# Editing a nanobody against a Lactobacillus acylphosphatase

A tyrosine closes the chain of the target, an acylphosphatase from an unclassified Lactobacillus, and lies within the site this nanobody is modelled to cover. All structures and binding verdicts here come from computation, not experiment.

Target sequence: METWQLTVSGIVQGVGFRWSVLNLAKQMNICGTVCNNSDQTVTITLQTSLDRVNQFCTELPQKISQFARITKIHKEKLTNVAKMSSFHVLY

Starting nanobody: QVQLVESGGGLVQVGGSLRLSCVVSGSDYRILFMGWYRQAPGKRREMVADIFGSGRKNYAGSVKGRFTISRDNAKKTSYLQMNNVKPEDTGVYYCRLFNGDDYWGQGTQVTVSS

Backbone model:
């Protein structure tokens, strides 16, 4: 089981973005986290294969509100992460 | 069993400095996220600062430029350096850790006196 961290740039705070991330992760049955950053980006953690991370990234722009906009997604693989049993919004 | 032990709280004068520490024990898993939160009497708990395993740091607007979060991965310790403290910084400060599960410390009191 791989764990991937995404840093998402754009208009992604105050526009329902974290809820769209949560809903898509649940739809795809992916555990992980989402958290707003103080620099206006969002950190998403997905515990799944790279192929499913790529699918998530392809689908996410189509699931977010008309007021949200993704301009960049940076991916990083993490190691030695405990298995998660759900998707968490970290406030 | 994961344990979070905060230390460094106490009384500090307005404009002064204080350093909080949070030591994590009982887990060998990667720490994805560590944070400091505070709660003043009669108010809800609020985020003060957090730091991801990548080193990315986030701050509440009210503390940006005055507080600095850091972590020492080898010691599994998070630090909150509080500079130029104000009366509104008074409260109980809680350490938080997320490693796949969410853990909170029991809190340490910070009191800013004028």
């Amino acid at each position: 089981m791989e764990t991937w961290q995404l840093t998402v740039s754009g208009i992604v705070q105050g526009v329902g973005f974290r809820w769209s991330v949560l809903n898509l992760a649940k739809q795809m049955n992916i555990c992980g986290t989402v958290c707003n950053n103080s620099d206006q980006t969002v950190t998403i953690t997905l515990q799944t294969s790279l192929d499913r991370v790529n699918q998530f990234c392809t689908e996410l722009p189509q699931k977010i509100s008309q007021f949200a906009r993704i301009t960049k997604i940076h991916k990083e693989k993490l190691t030695n992460v405990a298995k998660m049993s759900s998707f968490h919004v970290l406030y | 069993q994961v344990q979070l032990v905060e230390s460094g709280g106490g009384l500090v004068q307005v404009g002064g400095s204080l350093r909080l520490s949070c030591v994590v024990s009982g887990s060998d898993y990667r720490i994805l996220f560590m944070g400091w939160y505070r709660q003043a009497p009669g108010k809800r708990r609020e985020m003060v600062a957090d730091i991801f395993g990548s080193g990315r740091k986030n701050y509440a607007g009210s503390v940006k430029g005055r507080f600095t979060i850091s972590r020492d991965n080898a010691k599994k310790t998070s630090y909150l350096q509080m500079n130029n403290v104000k009366p509104e910084d008074t409260g109980v400060y809680y350490c938080r850790l997320f490693n796949g599960d969410d853990y909170w410390g029991q809190g340490t009191q910070v009191t800013v006196s004028s």

Numbering is sequential along each chain, with no antibody scheme. Each mutant edits the incumbent, the best binder so far, and is compared with it.

## F52Y

Problem: What does F52Y do to predicted affinity?

Solution: It lowers it. The binder's CDR2 residue Phe52 packs against target Cys35 and Thr43, whereas the mutant cannot be placed reliably. The added hydroxyl may lack room or a hydrogen-bond partner.

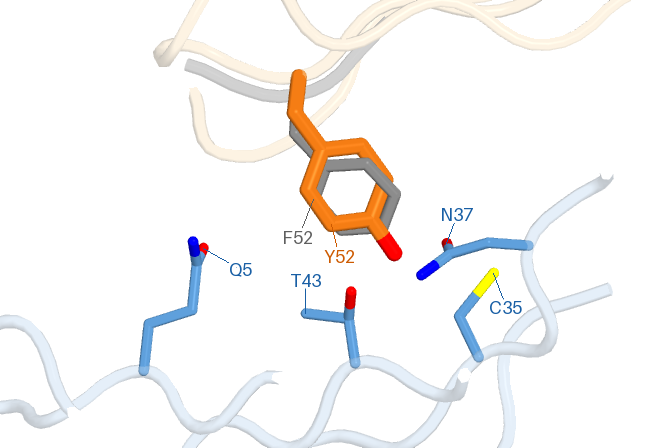
F52Y near target Cys35 and Thr43, with the old side chain gray, the new one orange and target residues blue. Only one of the repeated predictions is pictured each time, with dashes for its possible hydrogen bonds; a bond that most other predictions lack is treated as absent in the text.

## N58L and R96I

Problem: With N58L and R96I, would the binder hold on more firmly?

Solution: No, less firmly, by prediction. In the incumbent, CDR2's Asn58 hydrogen-bonds to target Asn37 and Ser38, and CDR3's Arg96 to the backbone of target Tyr91. Neither hydrocarbon replacement can make such side-chain bonds, which may explain the uncertain pose.

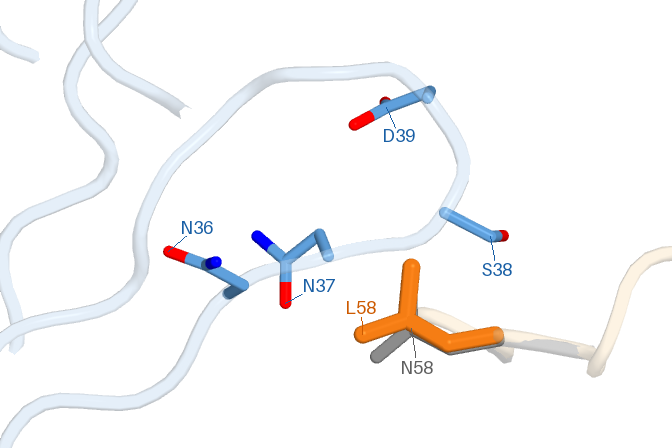
N58L, overlaid on the earlier pose, near target Asn37 and Ser38.

## L32F

Problem: May I ask whether L32F is bad news for binding?

Solution: No, it is predicted to be very good news. CDR1's Leu32 packs only on target Val81, while Phe32 also reaches target Thr45 and Met84. The broad ring probably fills this nonpolar patch better, outweighing binder Arg30's lost packing on target Leu78 and Val81. This mutant becomes the incumbent.

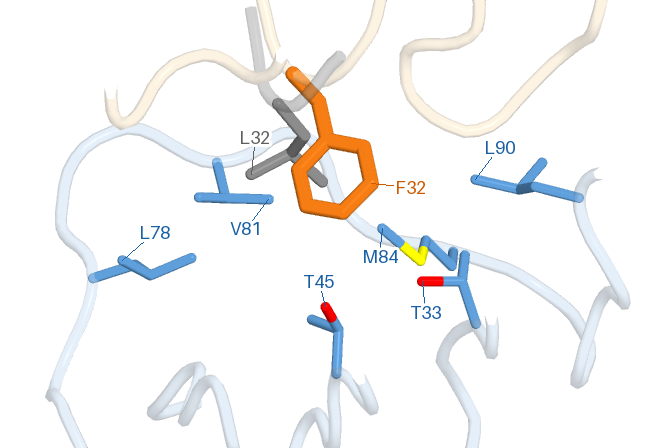
L32F among target Thr45, Val81 and Met84.

## N99M

Problem: How does N99M compare with the incumbent?

Solution: It probably underperforms by a wide margin. Old and new CDR3 side chains both merely graze target Ala82, so local contacts explain little. Elsewhere, binder Arg30 regains target Leu78, but binder Tyr37, Phe52 and Asn58 lose links to target Tyr91, Thr43 and Asn37, respectively.

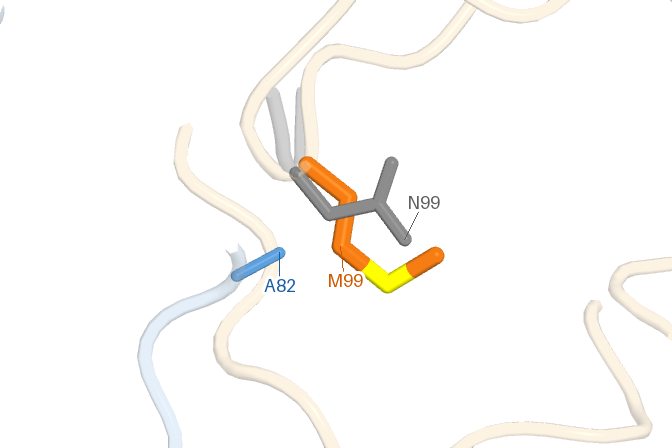
N99M beside target Ala82.

## R30P, F32L, F52T and S54G

Problem: Would a mutant with R30P, F32L, F52T and S54G outcompete the incumbent?

Solution: No, it is predicted to lose badly. No dependable pose emerges. The binder gives up two well-packed rings, and proline restricts CDR1 beside target Asn80, but the blame cannot be apportioned.

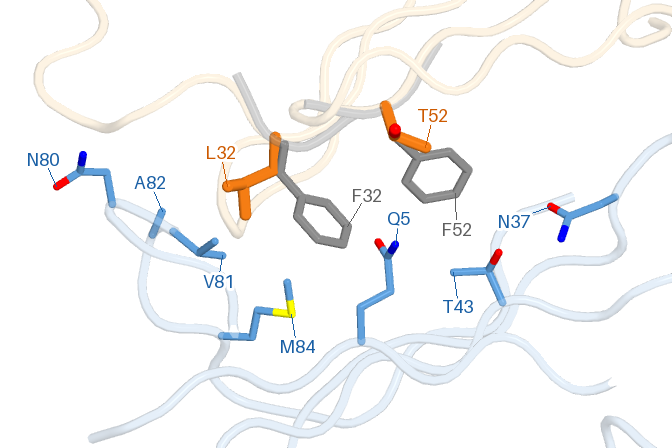
F32L and F52T, overlaid on the earlier pose, near target Thr43, Val81 and Met84.

## F32P, F52R, S54D and N58D

Problem: What do F32P, F52R, S54D and N58D do to predicted affinity?

Solution: They lower it sharply. The binding arrangement becomes uncertain. The same two rings disappear, and three charged residues enter CDR2, which faces target Gln5, Cys35 and Asn37. Lost packing or poorly accommodated charge could be responsible.

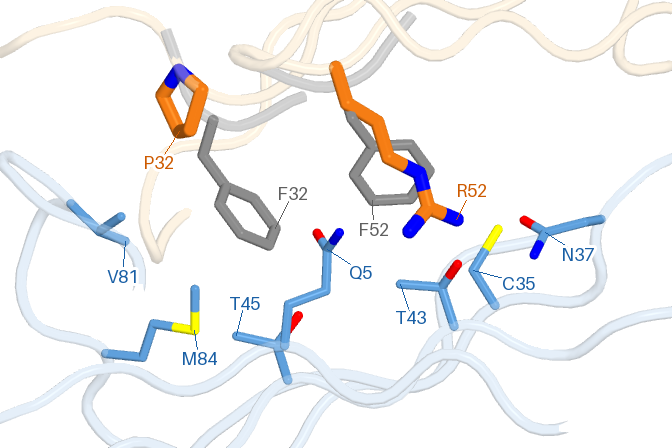
F52R and F32P, overlaid on the earlier pose, near target Cys35, Thr43 and Val81.

## R30T and N99Y

Problem: Would R30T with N99Y give a firmer hold?

Solution: No, the modelled hold is looser. Binder Thr30 adds hydrogen bonds to target Asn80, where Arg30 only packs, and binder Tyr99 settles against target Ala82. These apparent gains leave the decline unexplained.

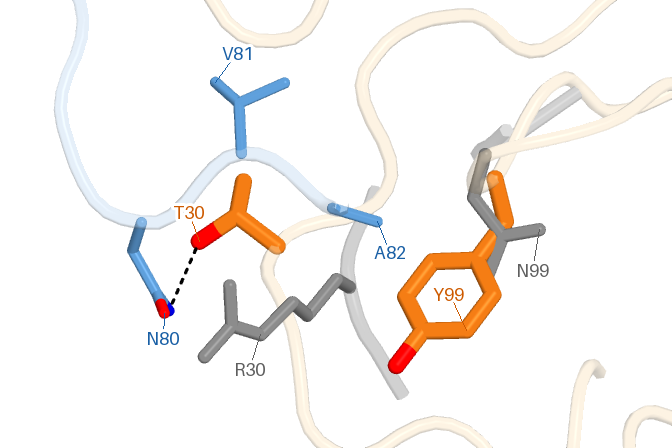
R30T and N99Y near target Asn80 and Ala82.

## R30E and S54V

Problem: Are R30E and S54V, if I may ask, bad news for binding?

Solution: Yes, the prediction is unfavorable. Binder Glu30 packs on target Asn80 as arginine does. Binder Val54 trades serine's faint contact with target Gln5 for packing on target Glu76 and Leu78. The charge reversal or the lost hydroxyl may cost more than that packing returns.

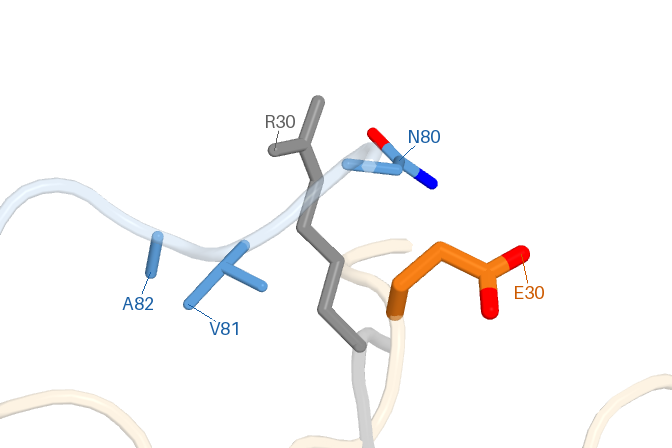
R30E near target Asn80, Val81 and Ala82.

## R30N and N99Q

Problem: How does the pair R30N and N99Q measure up?

Solution: It probably outperforms the incumbent by far. Binder Asn30 keeps the packing on target Asn80 and adds hydrogen bonds to the backbones of target Thr79 and Asn80. Binder Gln99 now packs on target Ala82. Small amides suit exposed loop backbone, though neither edit can claim sole credit. Both carry forward.

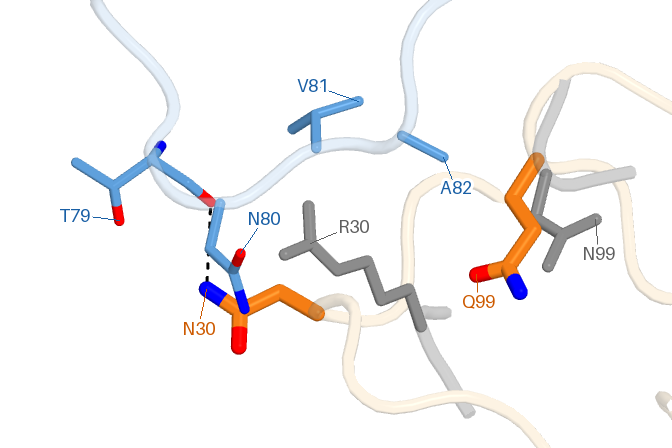
R30N and N99Q near target Thr79, Asn80 and Ala82.

## D28L

Problem: Would D28L outcompete the incumbent?

Solution: No, it is expected to lose heavily. The backbone of binder Asp28 hydrogen-bonds to target Asn80, but Leu28 makes no lasting contact. Neighboring Tyr29 also loses its packing on target Asn80, Val81 and Ala82, suggesting that leucine disturbs the shape of CDR1.

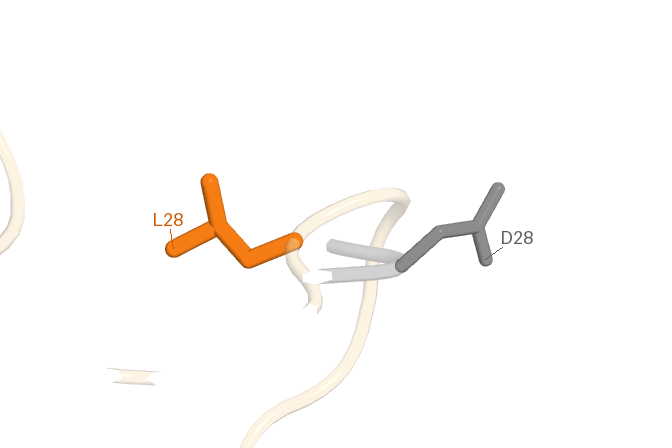
D28L, with the old binder overlaid on the new pose and no target residue close enough to draw.

## N30S, F32L, S54A and F98N

Problem: What do N30S, F32L, S54A and F98N do to predicted affinity?

Solution: They cut it steeply. The mutant has no trustworthy pose. In the incumbent, Phe32 and CDR3's Phe98 share target Thr33 and Met84, and Phe98 also covers target His88 and Leu90. Losing both rings is a plausible cause, though alanine also removes binder Ser54's hydrogen bond to target Gln5.

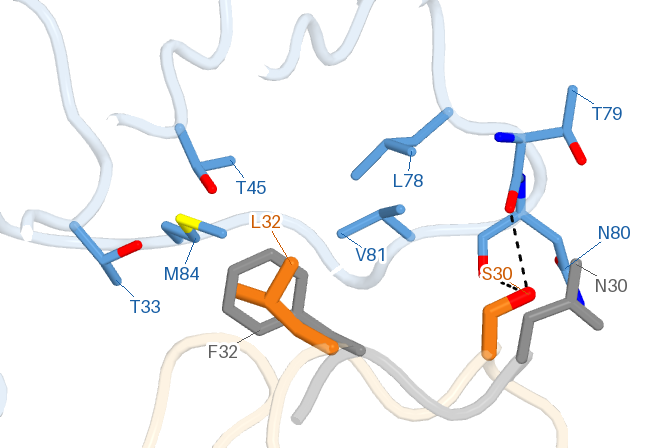
F32L and N30S near target Thr45, Asn80 and Val81.

## F32Y

Problem: Would F32Y make the binder hold more firmly?

Solution: No, much less firmly, by prediction. Binder Tyr32 retains most of phenylalanine's packing and hydrogen-bonds to target Thr33 and Thr45. Burying a hydroxyl strips away its water, and these bonds presumably fail to repay that cost.

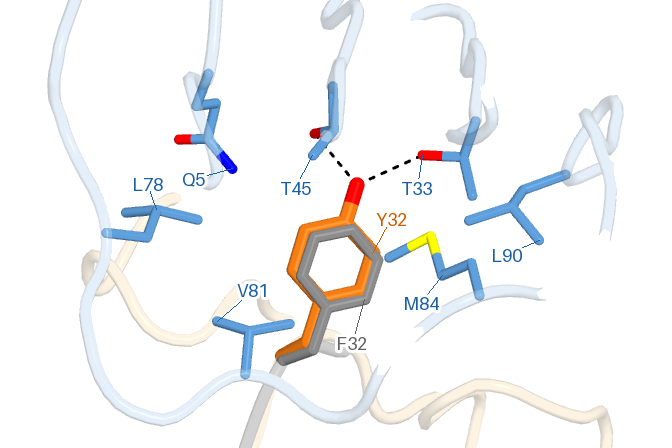
F32Y among target Thr33, Thr45, Leu78, Val81 and Met84.

## Y29F, F52S, N58K and G100R

Problem: Might I ask whether Y29F, F52S, N58K and G100R are bad news?

Solution: Yes, very bad news for predicted binding. The pose is unresolved. The binder loses its ring against target Cys35 and its amide against target Asn37, while arginine replaces a glycine close to target Lys83. Any of these could contribute.

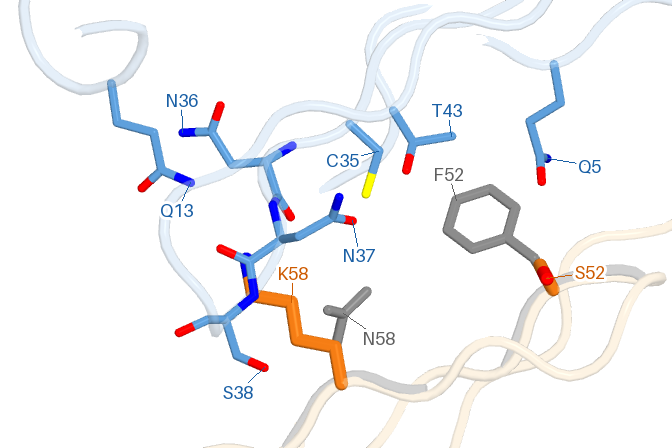
N58K and F52S, overlaid on the earlier pose, near target Cys35, Asn37 and Ser38.

## N30T and R96K

Problem: How does N30T with R96K fare against the incumbent?

Solution: It probably underperforms severely. No convincing pose is found. Shorter lysine may miss the backbone of target Tyr91, and branched threonine may not reproduce asparagine's bond to target Thr79, but their effects are inseparable here.

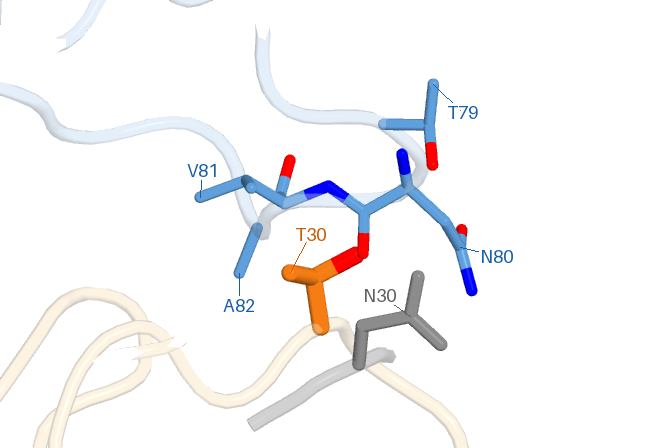
N30T, overlaid on the earlier pose, near target Thr79 and Asn80.

## D28S, F33L, R56I and K57T

Problem: Would D28S, F33L, R56I and K57T together outcompete the incumbent?

Solution: Yes, plausibly, with a clear predicted gain. Binder Ser28 preserves the backbone bond to target Asn80. Binder Leu33 only brushes target Leu90, where phenylalanine packs, and Ile56 forfeits arginine's hydrogen bond to target Thr7 and salt bridge to target Asp39. Binder position 57 stays peripheral, and Asn58 loses some packing on target Ser38. These contacts do not explain the gain. All four edits carry forward.

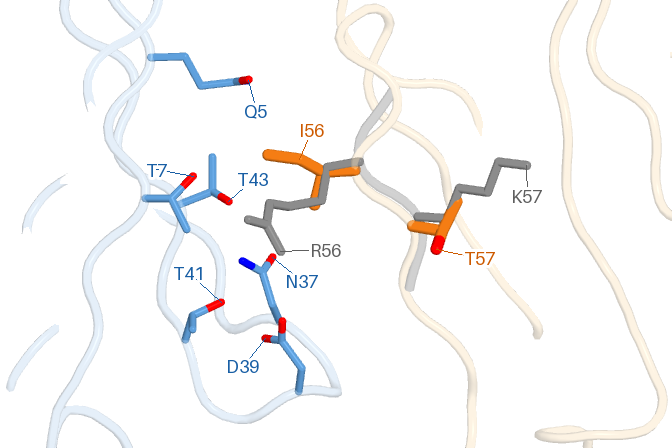
R56I and K57T near target Thr7, Asn37 and Asp39.

## N30G

Problem: What does N30G do to predicted affinity?

Solution: It lowers it greatly. Binder Asn30 bonds to target Thr79 and Asn80, whereas the glycine mutant cannot be positioned with confidence. Glycine removes the side chain and adds flexibility, probably loosening CDR1.

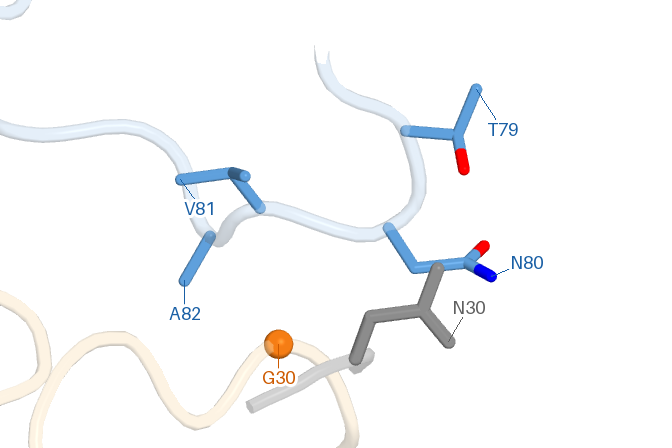
N30G near target Thr79 and Asn80.

## What this target wants

The best design carries D28S, R30N, L32F, F33L, R56I, K57T and N99Q. It has a confidently modelled interface and is predicted to bind far better than the start.

Final nanobody: QVQLVESGGGLVQVGGSLRLSCVVSGSSYNIFLMGWYRQAPGKRREMVADIFGSGITNYAGSVKGRFTISRDNAKKTSYLQMNNVKPEDTGVYYCRLFQGDDYWGQGTQVTVSS

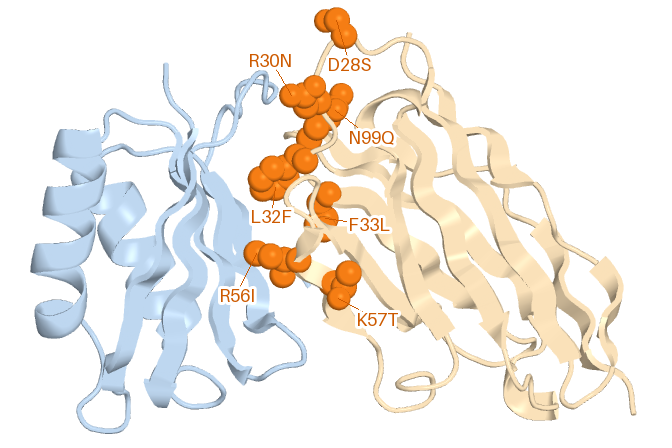
The final complex, with the target pale blue, the binder pale orange and side chains that differ from the start as orange spheres.

The predictions favor phenylalanine at binder position 32, against target Thr33, Thr45, Leu78, Val81 and Met84, and at 52, against target Cys35 and Thr43. Binder Phe98 covers target His88 and Leu90, though it is never edited alone.

Along the target loop from Thr79 to Ala82, they favor a small polar residue at binder position 28, Tyr29 for packing, and Asn30 paired with Gln99. Binder Ser54, Asn58 and framework Tyr37 supply hydrogen bonds to target Gln5, Asn37 and Tyr91, respectively. The salt bridge from binder position 56 appears dispensable.

The predictions disfavor tyrosine at binder positions 32 and 52, leucine at 28, glycine at 30 and methionine at 99. Fit appears to matter more than extra hydrogen bonds.